An arginine on a helix of the target, the dinitrogenase iron-molybdenum cofactor protein, marked this site. It offered a positive charge, hydrogen bond donors and a long side chain to pack against.

Target sequence: MKVAIATEGEWVSAHFGHCPEYTLYEIEGNKVVGKTVITNPGHEPGFLPPYLARFGVACIIAGGMGYRAQQLFREMGIEPLLGVEGHVDAVIEAYVDGCLATGESFCSHGEDHECEGHAGGAS

Starting minibinder: GLSVEEAERAVNYVFMYLDEEDDRFVDRILERLRRGEISPEEAFEAIRRRYRRVLRELRRKGYISREKERERMRRFREALRQYIEALVEEIAAQ

Co-folded model of the target and the binder:
């Protein structure tokens, strides 16, 4: 499965769509096995959720995202994880360890990001 | 025209780039419209102005061209008009 992080200069972007890049991490078990950076595809209306779904993305990480965009991502089987800050490599390691919530207070429900590496919201 | 649900889906695609504050702004404007505190024209203009500011920022950052900004404003106006019209019709039917 893959996780996308909205990226600006190797750091998690404050907004999922106001960023130059997305960093795609491929996850197998509890390990990051691949990293690919893609250019933001030009912010076409409604383009991004199905585009990322075609890459096999199950989760998108960003600092923020409006609820209308969150709905579009969830309709495509992509779970938004928000309120995240930090260097993308550190964030993905915390994600695969199930400990991402320890870096942010956004997870009042920290279910899929417990230290088990469960692929919650992927499908 | 479109049902409120159909028009809302169309508008969500063009609103995709709003942050949480922009989404709350839109919701406040639409609630004032539902209460009769502002006209449909006033609601349309307030939301249009907010969205234009978002697109100008994307263009300023180089994420979209001037031509794309104009195209998206056109699609936005069409979708927003249909949504507001559908809401007004729904309100009148209550």
């Amino acid at each position: 499965m893959k996780v996308a992080i909205a990226t600006e200069g190797e750091w998690v972007s404050a907004h999922f769509g106001h960023c130059p890049e997305y960093t795609l991490y491929e996850i197998e078990g509890n390990k990051v096995v691949g990293k690919t950076v893609i250019t933001n595809p030009g912010h076409e209306p409604g383009f991004l959720p199905p585009y990322l779904a075609r890459f096999g993305v199950a989760c998108i990480i960003a600092g923020g995202m409006g609820y209308r965009a969150q709905q579009l991502f969830r309709e495509m089987g992509i779970e938004p994880l928000l309120g995240v800050e930090g260097h993308v490599d550190a964030v993905i390691e915390a994600y695969v360890d199930g400990c991402l919530a320890t870096g942010e207070s956004f997870c009042s429900h920290g279910e899929d990001h417990e230290c088990e590496g469960h692929a919650g919201g992927a499908s | 025209g479109l049902s409120v649900e159909e028009a809302e889906r169309a508008v969500n695609y063009v609103f995709m780039y709003l942050d949480e504050e922009d989404d709350r702004f839109v919701d406040r404007i639409l609630e004032r419209l539902r209460r009769g505190e502002i006209s449909p024209e006033e609601a349309f203009e307030a939301i249009r102005r907010r969205y234009r500011r978002v697109l100008r920022e994307l263009r300023r950052k180089g994420y979209i061209s001037r031509e794309k900004e104009r195209e998206r404003m056109r699609r936005f106006r069409e979708a927003l008009r249909q949504y507001i019209e559908a809401l007004v019709e729904e309100i009148a039917a209550q």

All structures and binding effects described here were computed, and none was measured in an experiment.

At the start, that arginine, target Arg68, met binder Asn12 and Phe15 from helix 1 and Asp23 and Asp27 from helix 2. Binder Met16 rested on a hydrophobic patch, while helix 4 reached the target loop around His43 and Glu44. Each mutant was made from the best design so far and compared with it, and only improvements were carried forward.

The mutant with F15L and Q82E was predicted to bind more tightly than the start. Binder Leu15 lay against target Arg68 as phenylalanine had, and position 82 in helix 4 had no lasting contact either way. Elsewhere, binder Tyr63 gained a hydrogen bond to target Glu8, but the mutated sites offered no clear explanation. Both mutations were kept.

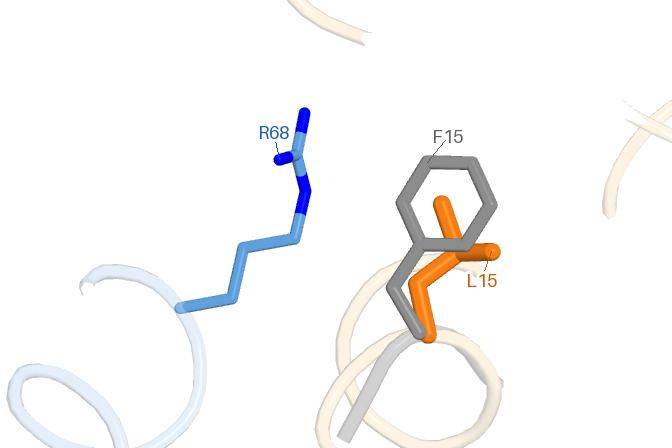
F15L beside target Arg68, with the old side chain gray, the new one orange and the target blue. The close-ups each come from a single predicted structure, whose polar contacts are dashed; the text goes by what most predictions agree on, which may be fewer bonds.

Under E20R, D23Q and I64Q, the modelled interface became much weaker, and the binder could not be placed reliably. Binder Glu20 had touched target Met65, and loop residue Ile64 target His43. Binder Asp23 had formed a salt bridge with target Arg68, which neutral glutamine could not replace.

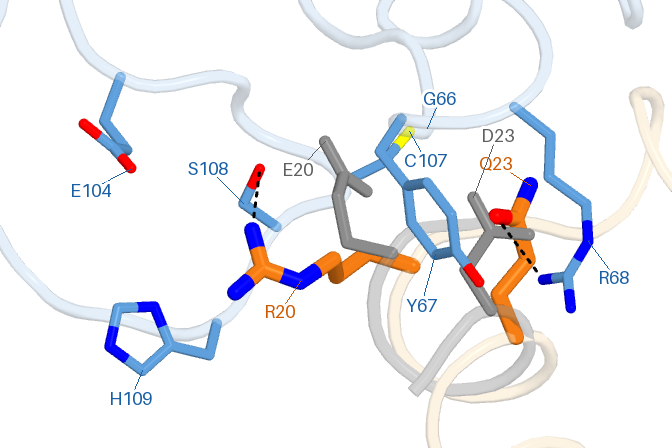
E20R and D23Q near target Gly66, Tyr67, Arg68 and Cys107.

With N12V and E20L, predicted binding fell sharply, leaving no trustworthy structure. Valine's side chain could not reproduce the hydrogen bond from binder Asn12 to target Arg68, though losing the acid beside target Met65 may also have mattered.

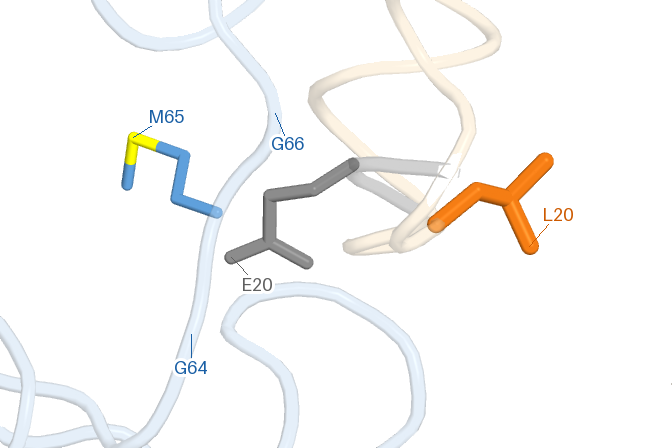
E20L laid onto the earlier pose, by target Gly64, Met65 and Gly66.

The M16W, D23T and Y63T mutant was expected to bind far less tightly, and its placement was uncertain. Binder Met16 had fitted among target Phe16, Pro49, Ala69 and Leu72, perhaps too snug a space for tryptophan. The threonines removed the acid facing target Arg68 and a loop ring lying against target His18 and His43.

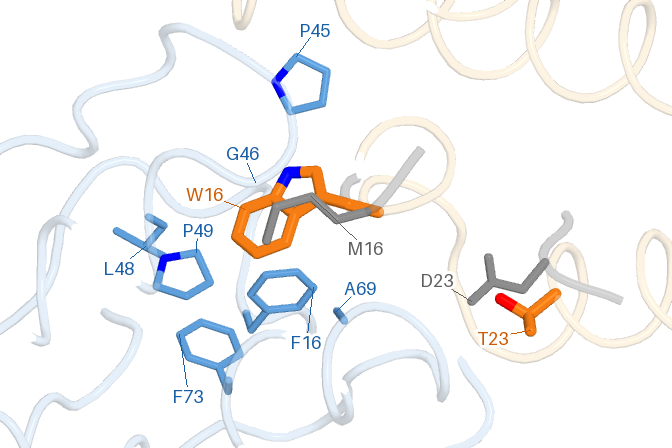
M16W and D23T, with target Phe16, Pro49 and Ala69.

Under L15Y, M16W and D23Y, the computed interface weakened greatly, with no dependable arrangement. Bulky rings replaced two of target Arg68's neighbours and the flexible methionine, so crowding and lost charge were both plausible causes.

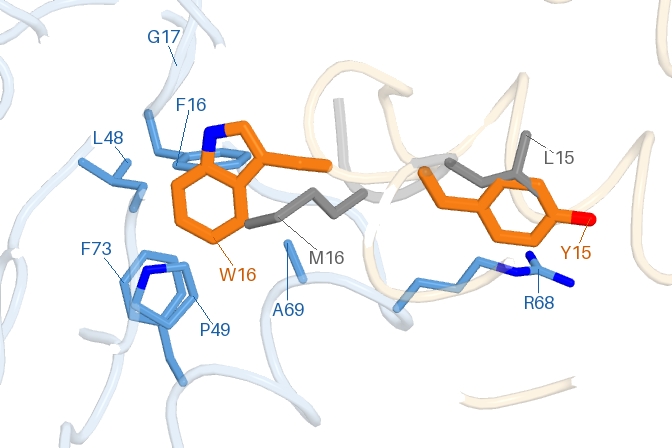
M16W and L15Y superimposed on the earlier pose, near target Phe16, Pro49 and Arg68.

With V14I, D23E and D27S, predicted binding went down, and the geometry was unresolved. Binder Val14 had only grazed target Pro45. Glutamate preserved the charge at position 23, whereas serine gave up the salt bridge from binder Asp27 to target Arg68, a possible cost.

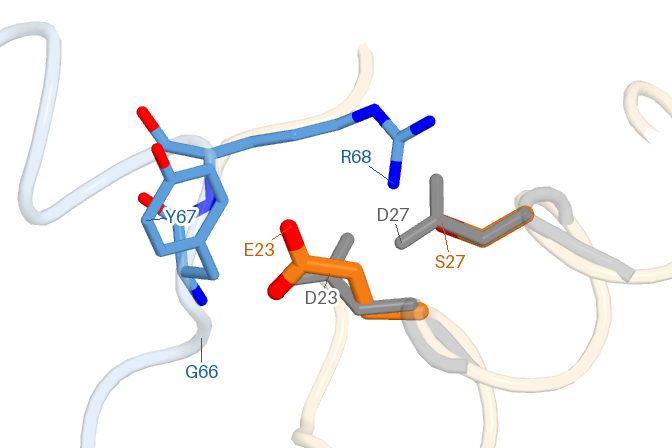
D23E and D27S overlaid on the earlier pose, beside target Gly66, Tyr67 and Arg68.

The D23E and R72N mutant was predicted to bind far more tightly. Binder Glu23 kept the salt bridge to target Arg68 and the hydrogen bonds to the backbone of target Tyr67 and Arg68, and added packing on Tyr67, perhaps through its longer reach. In helix 4, Asn72 retained a hydrogen bond to the target His43 backbone but lost arginine's packing and its salt bridge to target Glu44. Neither mutation could be credited alone, and both were carried forward.

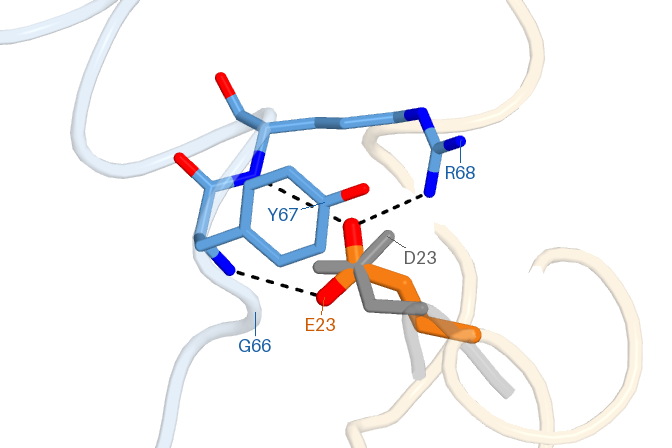
D23E against target Gly66, Tyr67 and Arg68.

Under N12Q, E20K and E23D, the modelled interface became weaker. Binder Gln12 hydrogen bonded to target Gln71 instead of Arg68. Binder Lys20 lost glutamate's hydrogen bonds to target Ser105 and the Met65 backbone, and the shorter Asp23 no longer packed against target Tyr67.

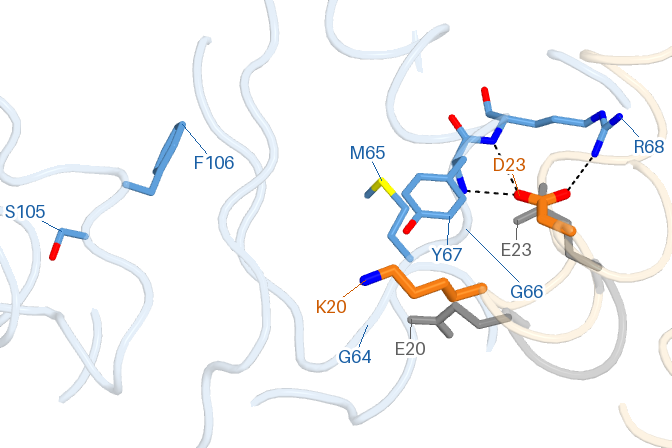
E23D and E20K near target Met65, Tyr67, Arg68 and Ser105.

With R24V and I64N, computed binding declined. In helix 2, binder Val24 lost a faint contact with target Cys107. Binder Asn64 traded packing against target His43 for hydrogen bonds, which may not have repaid the cost of stripping water from an amide.

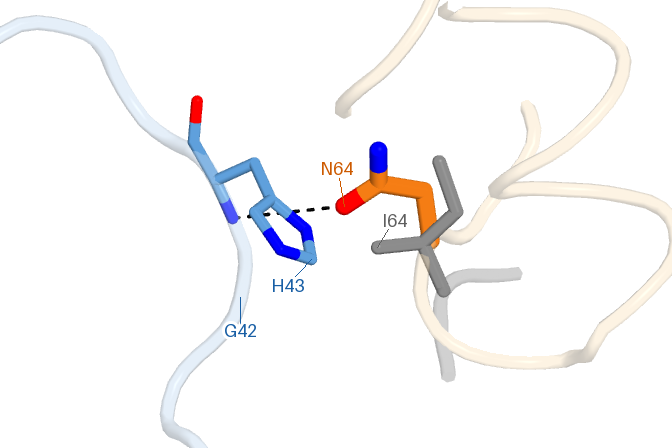
I64N beside target Gly42 and His43.

The L18V and N72W mutant was expected to bind much less tightly. Binder loop position 18 kept its backbone hydrogen bond to target His15. Binder Trp72 lay across target His43, Glu44 and Pro45 without asparagine's hydrogen bond, and binder Lys68 lost its salt bridge to Glu44, suggesting that the ring disturbed its surroundings.

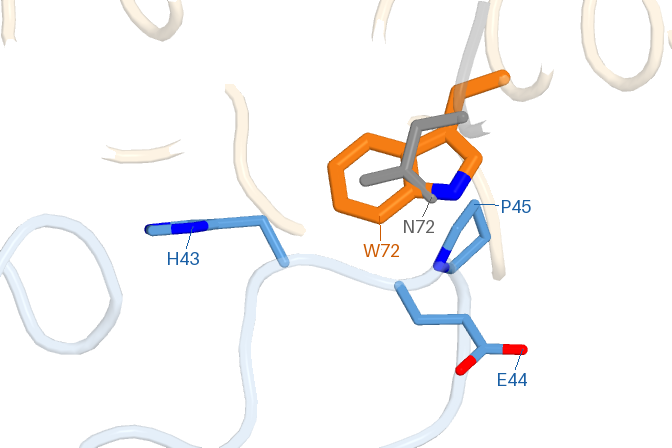
N72W against target His43, Glu44 and Pro45.

Under Y13F and Y17S, both in helix 1, the predicted interface became far weaker. Binder Phe13 kept most of tyrosine's contacts, apart from target Pro45. Binder Tyr17 had rested on target Phe16, His43 and Glu44 and hydrogen bonded to the target backbone at Glu44 and Leu48. Serine retained only its own backbone bond to target His18, making it the likelier cause.

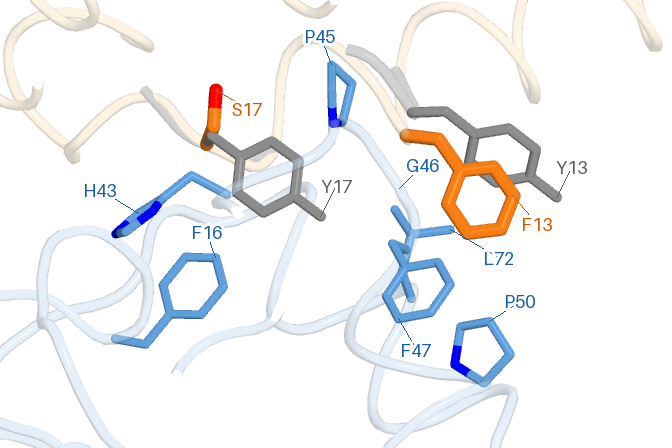
Y17S and Y13F among target Phe16, His43, Pro45 and Leu72.

With R9F, D19H and E20L, modelled binding dropped steeply, and no reliable complex emerged. Binder loop residue Asp19 had made only glancing contacts. The larger losses were probably the salt bridge from binder Arg9 in helix 1 to target Glu75, and the hydrogen bonds of binder Glu20.

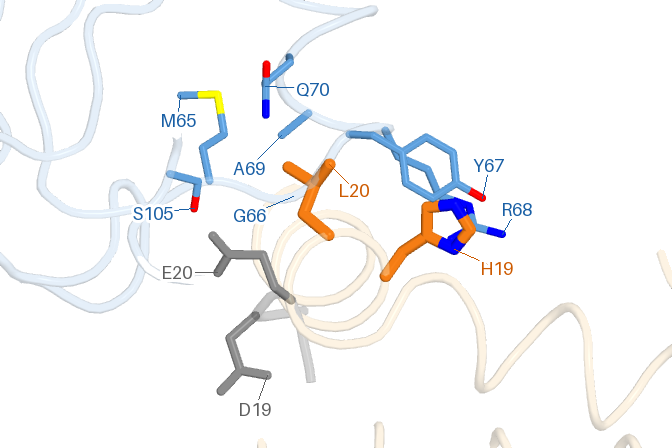
E20L and D19H laid onto the earlier pose, with target Met65, Gly66 and Ser105.

The Y13M, V14F and D19E mutant was predicted to bind more tightly. Binder Met13 preserved the contacts with target Pro45, Gly46 and Leu72, so a ring seemed dispensable there, and Phe14 stayed against target Pro45. The longer binder Glu19 packed against target His15 and His18 and hydrogen bonded to the latter, while binder Arg75 gained a salt bridge to target Glu44. These additions may have explained the gain, and all three mutations were kept.

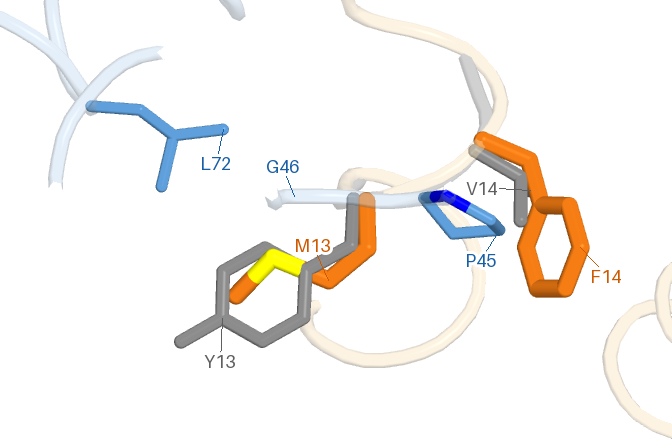
Y13M and V14F beside target Pro45, Gly46 and Leu72.

Under L15W and N72Q, the computed interface became much weaker. Binder Trp15 still leaned on target Arg68, and Gln72 met target Pro45, which explained little. Binder Met13, Tyr17 and Glu20 all lost contacts, hinting at a wider shift in fit.

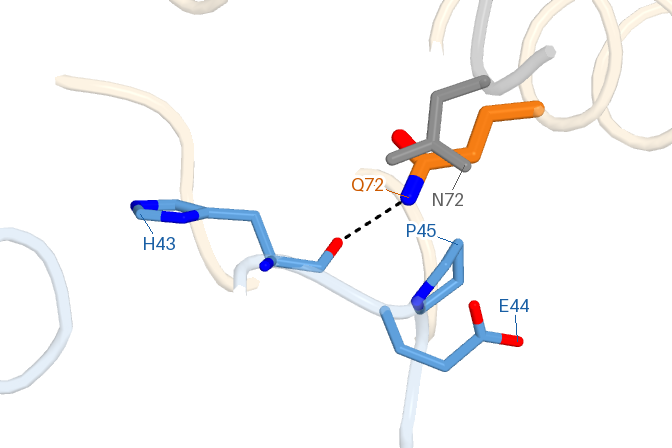
N72Q near target His43, Glu44 and Pro45.

With E19N, D27S and N72T, expected binding went down. Binder Asn19 lost the hydrogen bond to target His18, and Ser27 lost both the salt bridge to target Arg68 and the hold on Tyr67. Packing of binder Thr72 against target Pro45 apparently did not make up for the missing acids.

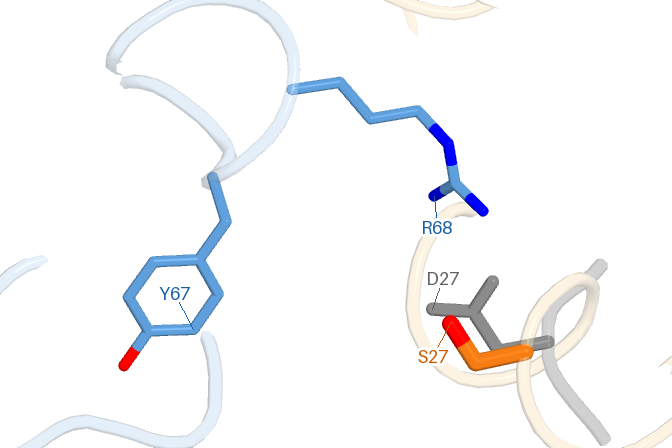
D27S beside target Tyr67 and Arg68.

The R9F, L58N and Y63T mutant was predicted to bind far less tightly. Binder Phe9 exchanged the salt bridge to target Glu75 for contact with target Leu72. In helix 3, Asn58 only brushed target His18 and His43, while binder Thr63 lost steady contact altogether. Small polar groups probably covered those histidines poorly.

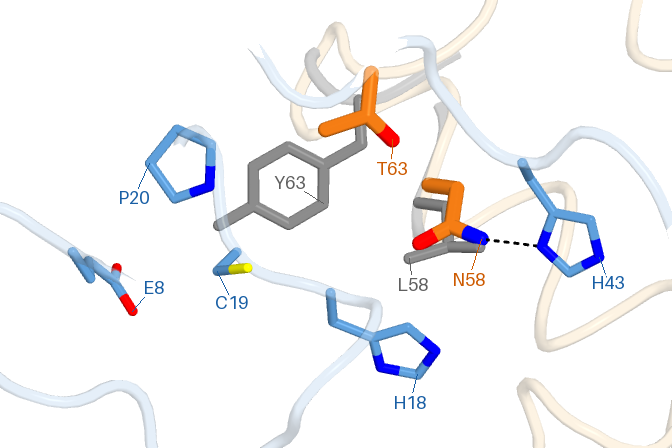
Y63T and L58N near target His18, Cys19 and His43.

Under R9L, E23A and N72D, the modelled interface weakened greatly. Binder Leu9 and Ala23 gave up the salt bridges to target Glu75 and Arg68 respectively, and alanine also lost the hydrogen bonds to the target backbone. Binder Asp72 sat close to target Glu44, where like charges probably repelled.

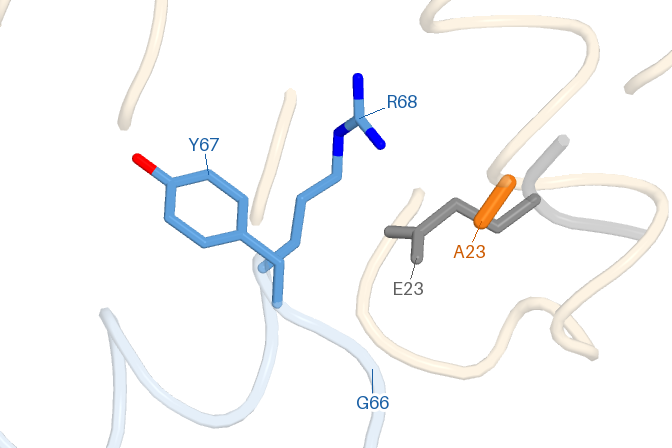
E23A beside target Gly66, Tyr67 and Arg68.

With E19R and E23V, predicted binding fell sharply. Binder Arg19 still hydrogen bonded to target His18 but left His15. Binder Val23 touched target Tyr67 and Arg68 without polar bonds. Although binder Glu8 picked up a salt bridge to that arginine, the result suggested that the acid's placement mattered as well as its charge.

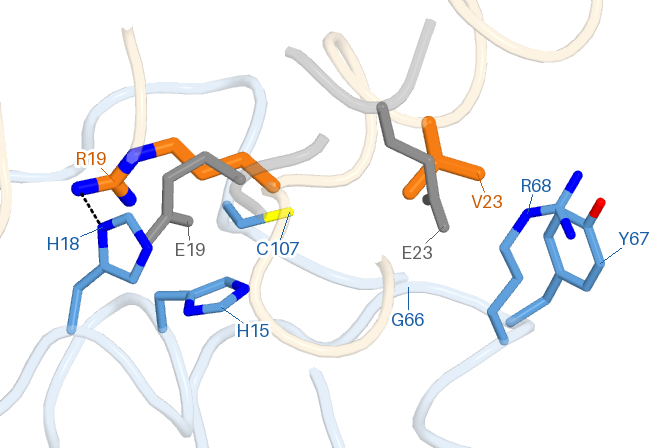
E23V and E19R with target His15, His18, Tyr67 and Arg68.

The best design overall carried Y13M, V14F, F15L, D19E, D23E, R72N and Q82E, and was predicted to bind far more tightly than the start, in a confidently modelled complex.

Final sequence: GLSVEEAERAVNMFLMYLEEEDERFVDRILERLRRGEISPEEAFEAIRRRYRRVLRELRRKGYISREKERENMRRFREALREYIEALVEEIAAQ

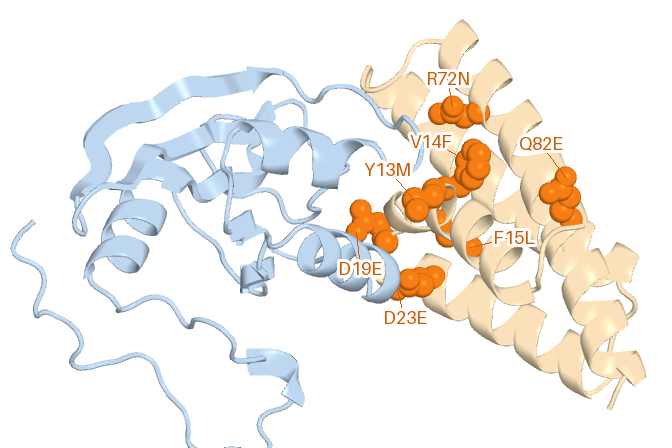
The whole final complex, with the target pale blue, the binder pale orange and side chains changed from the start as orange spheres.

The predictions favored a binder that surrounded target Arg68 with Asn12, Leu15, Asp27 and an acid at position 23, preferably glutamate, that also bonded to the target backbone. They favored hydrophobic packing from binder Met13, Phe14 and Met16, with Tyr17 supplying both a ring and hydrogen bonds. Binder Glu19, Leu58 and Tyr63 engaged the target's histidines, and Glu20 lay against target Met65. Positive side chains met the target's acids: binder Arg9 paired with Glu75, and binder Lys68 and Arg75 with Glu44.

Because mutations always came in groups, each preference remained an inference. Within that limit, the predictions argued against removing the binder's acids at 20, 23 and 27 or its arginine at 9, placing tryptophan at 15, 16 or 72, and putting small polar residues at 17, 58 or 63.